Student: What surface of D-ribose pyranase does this minibinder cover?

The target sequence is MKRRGILHPELSAHLARLGHTDTFVIGDCGLPIPPGVARVDLAVTLGVPGFAEVTDSILAEIEVEAAVIAAEAAGSPAGEVLRARFPGAASVAHEEFKQLTAQARFVVRTGETTPFSNVIVRCGVPF

The starting binder is SSAELAALLIRLARRLIERMEEDGDYDEADVERLEQLIDRVEELVDPRYAEEFGEAFAEFQELKEKHTILYFRQQAARKQQQ

Tutor: It lays its third helix across a patch of beta strands and a neighboring helix. The structures and effects we discuss are all computer predictions, with no binding measurements behind them. Each variant is compared with the parent sequence, the best design up to that point.

Student: What happens with Glu35 to Asp, Glu65 to Gln, Arg73 to Met and Ala76 to Ser in the binder?

Tutor: Glu35 forms a salt bridge with target Arg122, though it sits near the like charge of target Glu65. The binder's own Glu65 rests on Ala90, Arg73 pairs with Glu96, and Ala76 grazes Leu100 and Gln103. This variant ranks lower, with no reliable placement on the target. Losing Arg73's charge and shortening Glu35 may disrupt the salt bridges, but the swaps cannot be judged separately.

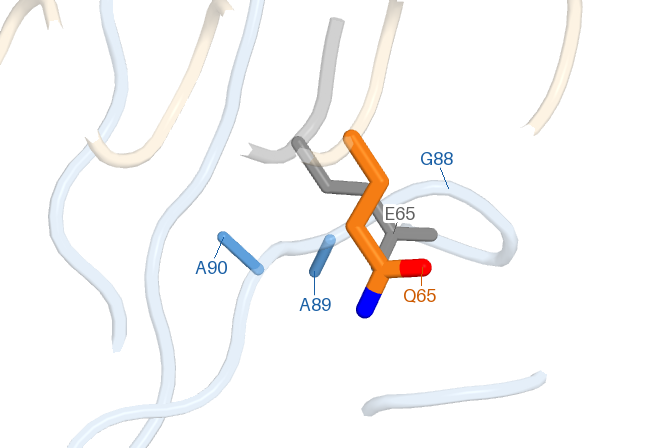
Binder Glu65 to Gln near target Gly88, Ala89 and Ala90, with the old side chain gray, the new one orange and target residues blue. Only one of the repeated predictions is pictured each time, with dashes for its possible hydrogen bonds; some don't hold up in repeat predictions, and the text doesn't count them.

Student: What about Met20 to Leu with Ala76 to Leu?

Tutor: Met20, in the first helix, has no lasting target contact, and Ala76 only skims the target's helix. Computed binding is about unchanged. Leu76 reaches target Gln99 and Leu100, but the added contact brings no clear gain, so the parent sequence stays.

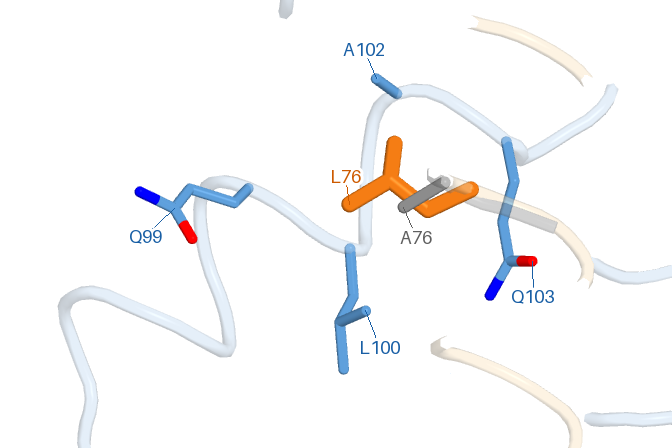
Binder Ala76 to Leu beside target Gln99, Leu100, Ala102 and Gln103.

Student: And Ile10 to Ala with Lys64 to Tyr?

Tutor: Neither Ile10, in the first helix, nor Lys64, in the third, steadily touches the target. The variant is expected to be a weaker binder, and its position becomes uncertain. Trimming isoleucine might loosen the binder's own core, though the contacts cannot tell us.

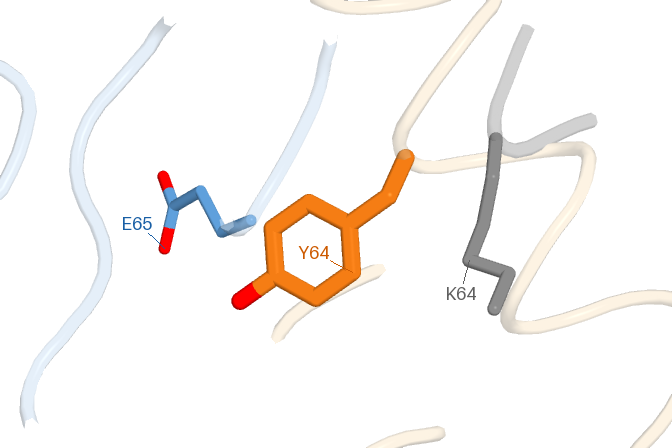
Binder Lys64 to Tyr near target Glu65.

Student: Suppose Ala76 to Leu comes with Arg19 to His.

Tutor: Arg19, in the first helix, is not engaging the target, and Ala76 just brushes it. The ranking hardly moves. Leu76 again meets target Gln99 and Leu100, while His19 finds no partner. Neither swap is kept.

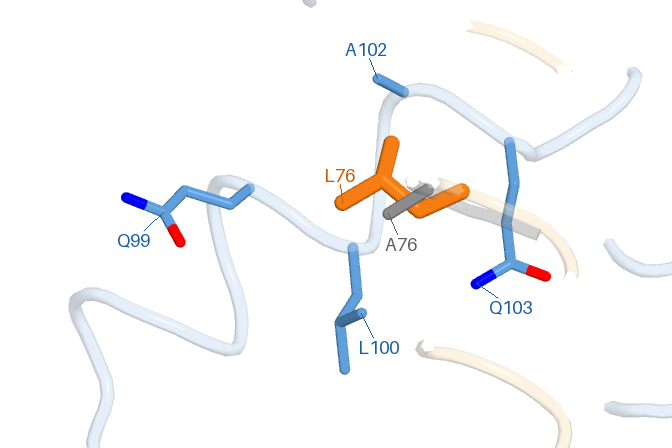
Binder Ala76 to Leu, with target Gln99, Leu100, Ala102 and Gln103.

Student: How do Phe72 to Val and Lys79 to Tyr fare?

Tutor: Phe72 nestles among target Thr23, Val68, Leu100, Ile120 and Arg122, while Lys79, farther along the third helix, leans on Gln103. Computed binding goes down, and no dependable arrangement emerges. Valine is probably too small for that largely nonpolar site, although Tyr79 could share the blame.

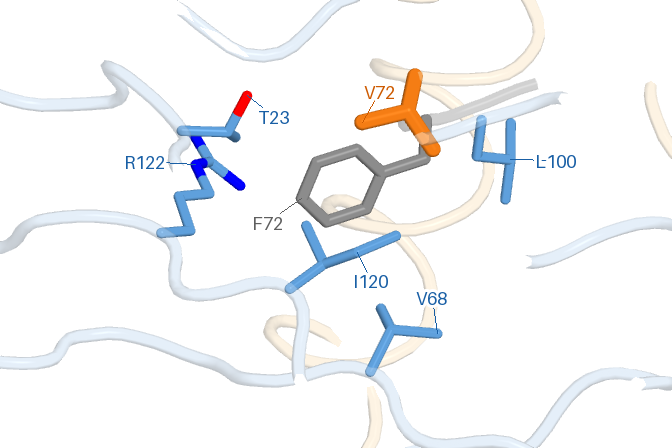
Binder Phe72 to Val among target Thr23, Val68, Leu100, Ile120 and Arg122.

Student: What of Leu12 to Arg, Arg19 to His and Glu52 to Ala?

Tutor: Leu12 and Arg19 in the first helix and Glu52 in the third all lack steady target contacts. The variant ranks lower and cannot be placed with confidence. The contacts offer no explanation.

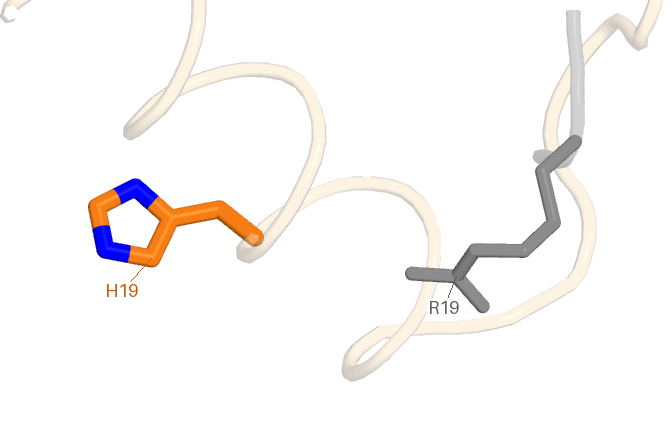
Binder Arg19 to His, with the variant laid onto the earlier design's pose and no target residue close enough to draw.

Student: Take Leu12 to Arg, Met20 to Leu, Asp23 to Ser and Ala76 to Leu together.

Tutor: Of the old residues, only Ala76 reaches the target, and only faintly. Computed binding goes up, making this the parent sequence. Leu76 lies against target Gln99 and Leu100, while the first-helix swaps make no steady contact. Since Leu20 and Leu76 together were neutral, Arg12 or Ser23 probably matters, perhaps through the binder's own shape or charge.

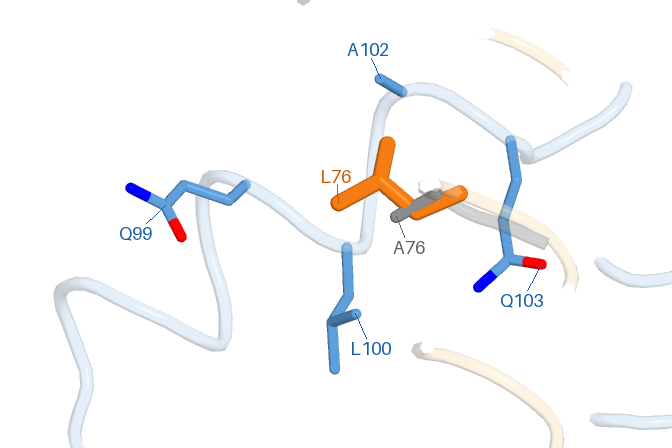
Binder Ala76 to Leu facing target Gln99, Leu100, Ala102 and Gln103.

Student: What follows from Tyr71 to Phe, Phe72 to Tyr, Gln75 to Phe and Lys79 to Met?

Tutor: Tyr71 lies against target Arg122, Phe72 fills its nonpolar site, Gln75 touches Gln103, and Lys79 hydrogen bonds to the backbone of Ala102. This variant is expected to be a much weaker binder. It has no trustworthy pose. Tyr72 may push a hydroxyl into greasy surroundings, while Phe75 and Met79 give up polar groups, but no single cause is isolated.

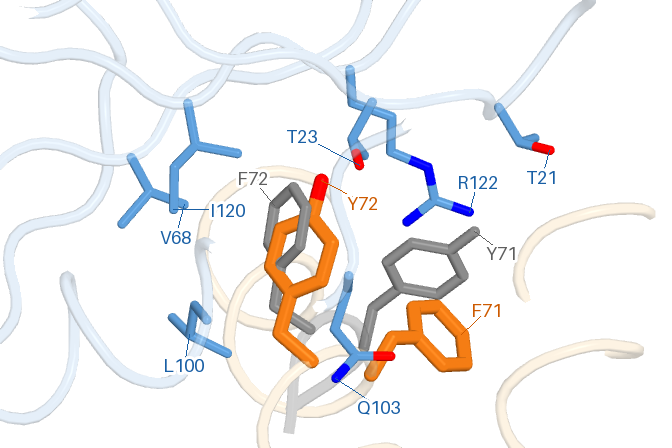
Binder Phe72 to Tyr and Tyr71 to Phe, with target Thr21, Thr23, Val68, Leu100, Gln103, Ile120 and Arg122.

Student: And binder Glu65 to Asn with Tyr71 to Ser?

Tutor: They rest on target Ala90 and Arg122, respectively. The variant ranks higher and becomes the parent sequence. Asn65 keeps Ala90 and adds a hydrogen bond to the Ser91 backbone, while Ser71 hydrogen bonds to Arg122 through both side chain and backbone. Phe72 gains target Ala66 and Ala67, Ile69 gains Val68, Thr68 leaves Ala66, and Glu35 loses both its salt bridge and its like-charge neighbor. The helix seems to settle differently, helped by either swap or both.

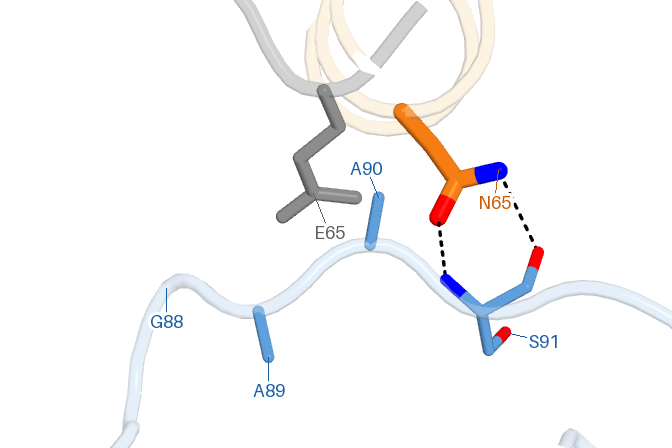
Binder Glu65 to Asn beside target Gly88, Ala89, Ala90 and Ser91.

Student: What about Phe72 to Asp and Gln75 to Glu?

Tutor: Phe72 sits amid target Ala66, Ala67, Val68, Leu100, Ile120 and Arg122. Gln75 now hydrogen bonds to Arg122 and the backbone of Thr21. Computed binding drops sharply, leaving no credible pose. Burying a small charged group in place of the ring is probably costly, and Glu75 cannot donate a hydrogen bond as glutamine does.

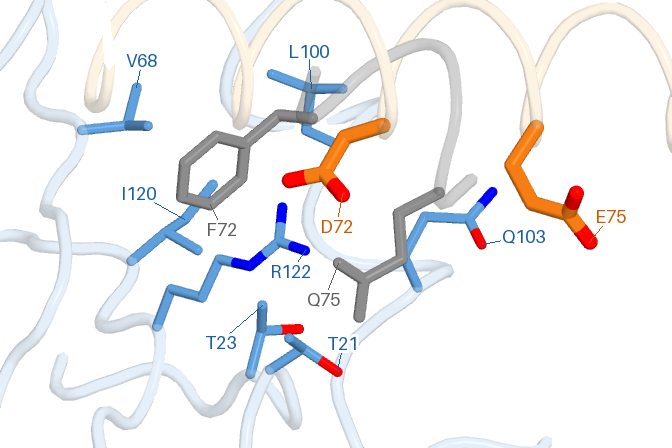
Binder Phe72 to Asp and Gln75 to Glu, with target Thr21, Thr23, Val68, Leu100, Gln103, Ile120 and Arg122.

Student: How about Glu35 to Lys and Asn65 to Glu?

Tutor: Glu35, in the second helix, no longer contacts the target, while Asn65 touches Ala90 and the Ser91 backbone. The result is expected to be a stronger binder, and both swaps carry forward. Binder Glu65 keeps those contacts and adds a hydrogen bond to the Ser91 side chain, though Ile69 loses Val68. Lys35 has no steady partner but might ease long-range repulsion from target Glu65. Either could account for the gain.

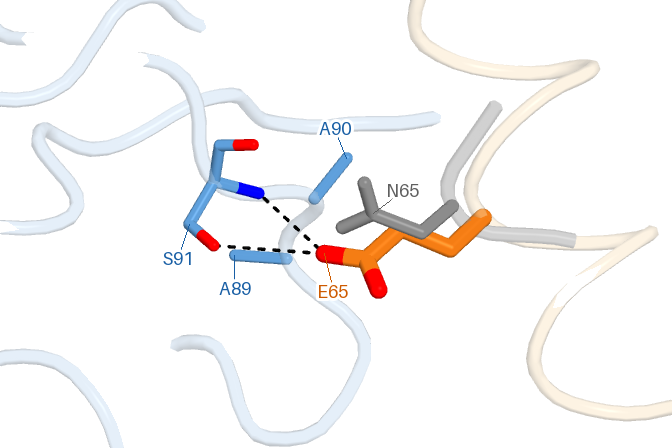
Binder Asn65 to Glu beside target Ala89, Ala90 and Ser91.

Student: What do Arg19 to His, Gly54 to Ala and Leu70 to Ala do?

Tutor: None holds a target contact, although Gly54 and Leu70 belong to the third helix. The variant ranks far lower. The new residues also stay clear, and Gln75 picks up target Gln103, which does not explain the fall. Leu70 may support the binder's own fold.

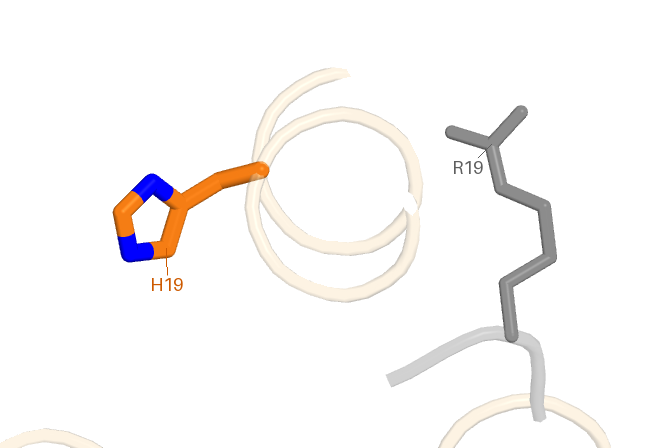
Binder Arg19 to His, with the old binder laid onto the new pose and no target residue near enough to draw.

Student: And Arg19 to His alone?

Tutor: Arg19 has no target partner in this parent sequence. Computed binding stays roughly level, and the swap is not kept. His19 touches nothing on the target either, so the previous fall probably involves the alanines.

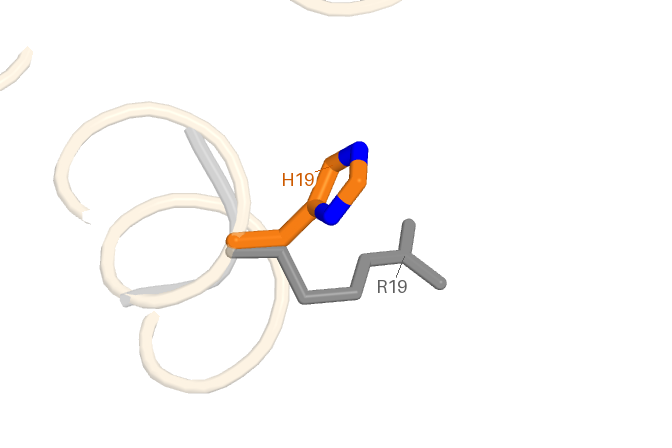
Binder Arg19 to His, with no target residue within drawing range.

Student: What happens with Gly54 to Ala, Lys64 to Tyr and Ser71 to Tyr?

Tutor: Only Ser71 engages the target, through hydrogen bonds to Arg122. This variant ranks higher and takes over as the parent sequence. Tyr71 lies against Arg122, Tyr64 grazes target Glu65 and Gly88, and Ala54, still out of contact, may steady its helix. Binder Glu65 loses its bond to the Ser91 backbone and Phe72 loses Leu100, but the first helix joins in: Leu9 meets Gly88, and Arg12 touches Val64 and bonds to its backbone. That wider footprint may explain the gain. With Ala54 and Tyr64 tolerated here, Ala70 and Ala10 look likelier culprits for the earlier losses.

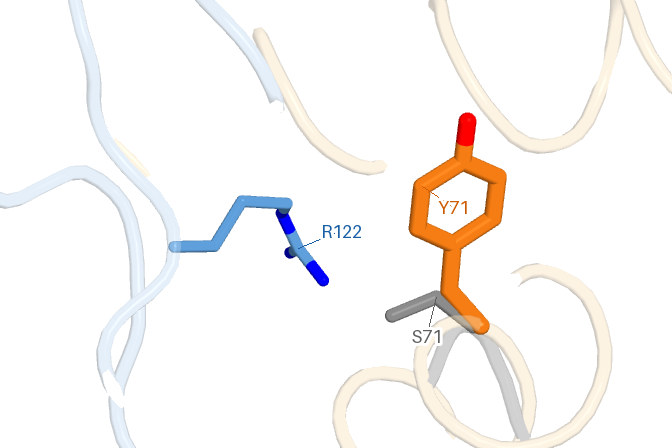
Binder Ser71 to Tyr against target Arg122.

Student: What does Arg19 to His do in this parent sequence?

Tutor: Arg19 now touches target Thr21 and forms a salt bridge with target Glu65. Computed binding goes up, and the swap is kept. His19 hydrogen bonds to that glutamate, and binder Arg15 gains contact with target His20. The shorter side chain may fit better once the first helix is against the target, which would explain why the same swap was neutral before.

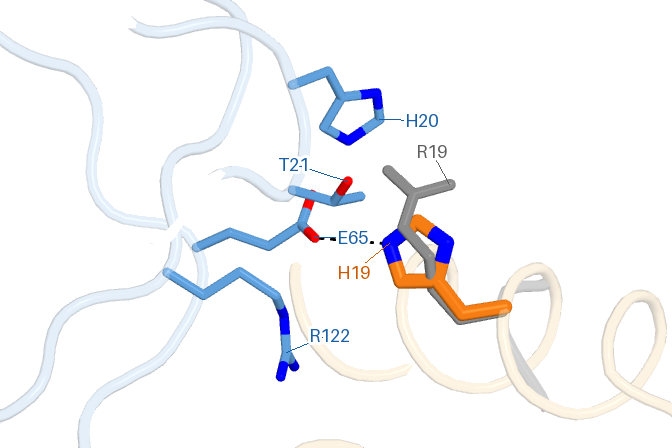
Binder Arg19 to His near target His20, Thr21, Glu65 and Arg122.

Student: And Tyr71 to Phe with Phe72 to Ile?

Tutor: Tyr71 leans on target Arg122, while Phe72 spans Thr23, Ala66, Ala67, Val68, Ile120 and Arg122. The variant is expected to be a weaker binder. Phe71 keeps Arg122 and adds Thr21, but Ile72 reaches only Val68, Leu100 and Gln103. Hydrogen bonds from Gln75 to Arg122 and from Arg12 to the Pro87 backbone also disappear. Isoleucine probably underfills the site, though Phe71 may contribute.

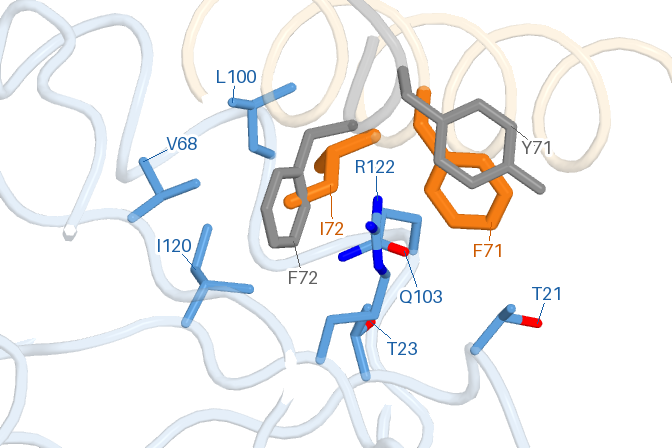
Binder Phe72 to Ile and Tyr71 to Phe, with target Thr21, Thr23, Val68, Leu100, Gln103, Ile120 and Arg122.

Student: Which design comes out best overall?

Tutor: The parent sequence that gained His19. It ranks far higher than the start, with a confidently predicted interface, and carries Arg12, His19, Leu20, Ser23, Lys35, Ala54, Tyr64 and Leu76.

Its sequence is SSAELAALLIRRARRLIEHLEESGDYDEADVERLKQLIDRVEELVDPRYAEEFAEAFAEFQELYEKHTILYFRQQLARKQQQ

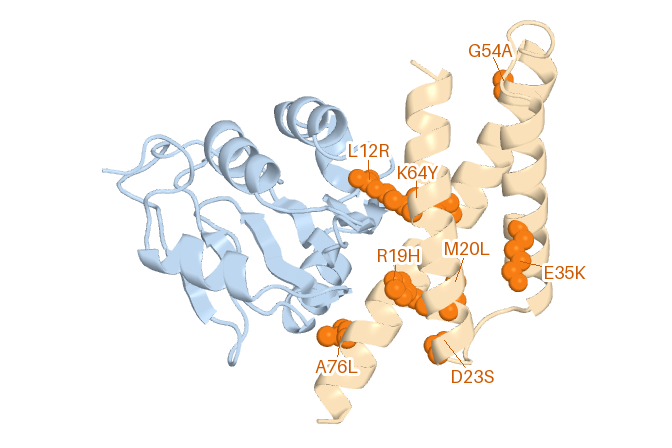
The whole final complex, with the target pale blue, the binder pale orange and side chains that differ from the start as orange spheres.

Student: So what does this target want from a binder?

Tutor: The predictions favor Phe72 at the center, over target Val68 and Ile120. Every variant replacing it ranks lower, though each carries other swaps. Around it, binder Glu65, Thr68 and Ile69 cover target Ala90, and Leu76 offers a nonpolar side chain to Leu100. Tyrosine or serine at 71 can engage Arg122.

At the rim, they favor polar partners: Arg73 for target Glu96, Gln75 for Thr21 and Arg122, and Lys79 for the backbone at Ala102 and Ala104. The first helix extends the interface, with Leu9 against Gly88, Arg12 and Arg15 bonding to target backbone, and His19 to target Glu65.

They argue against smaller, charged or hydroxyl-bearing residues at 72 and, less certainly, against stripping the rim's polar groups or trimming Ile10 and Leu70, which may hold the binder in shape.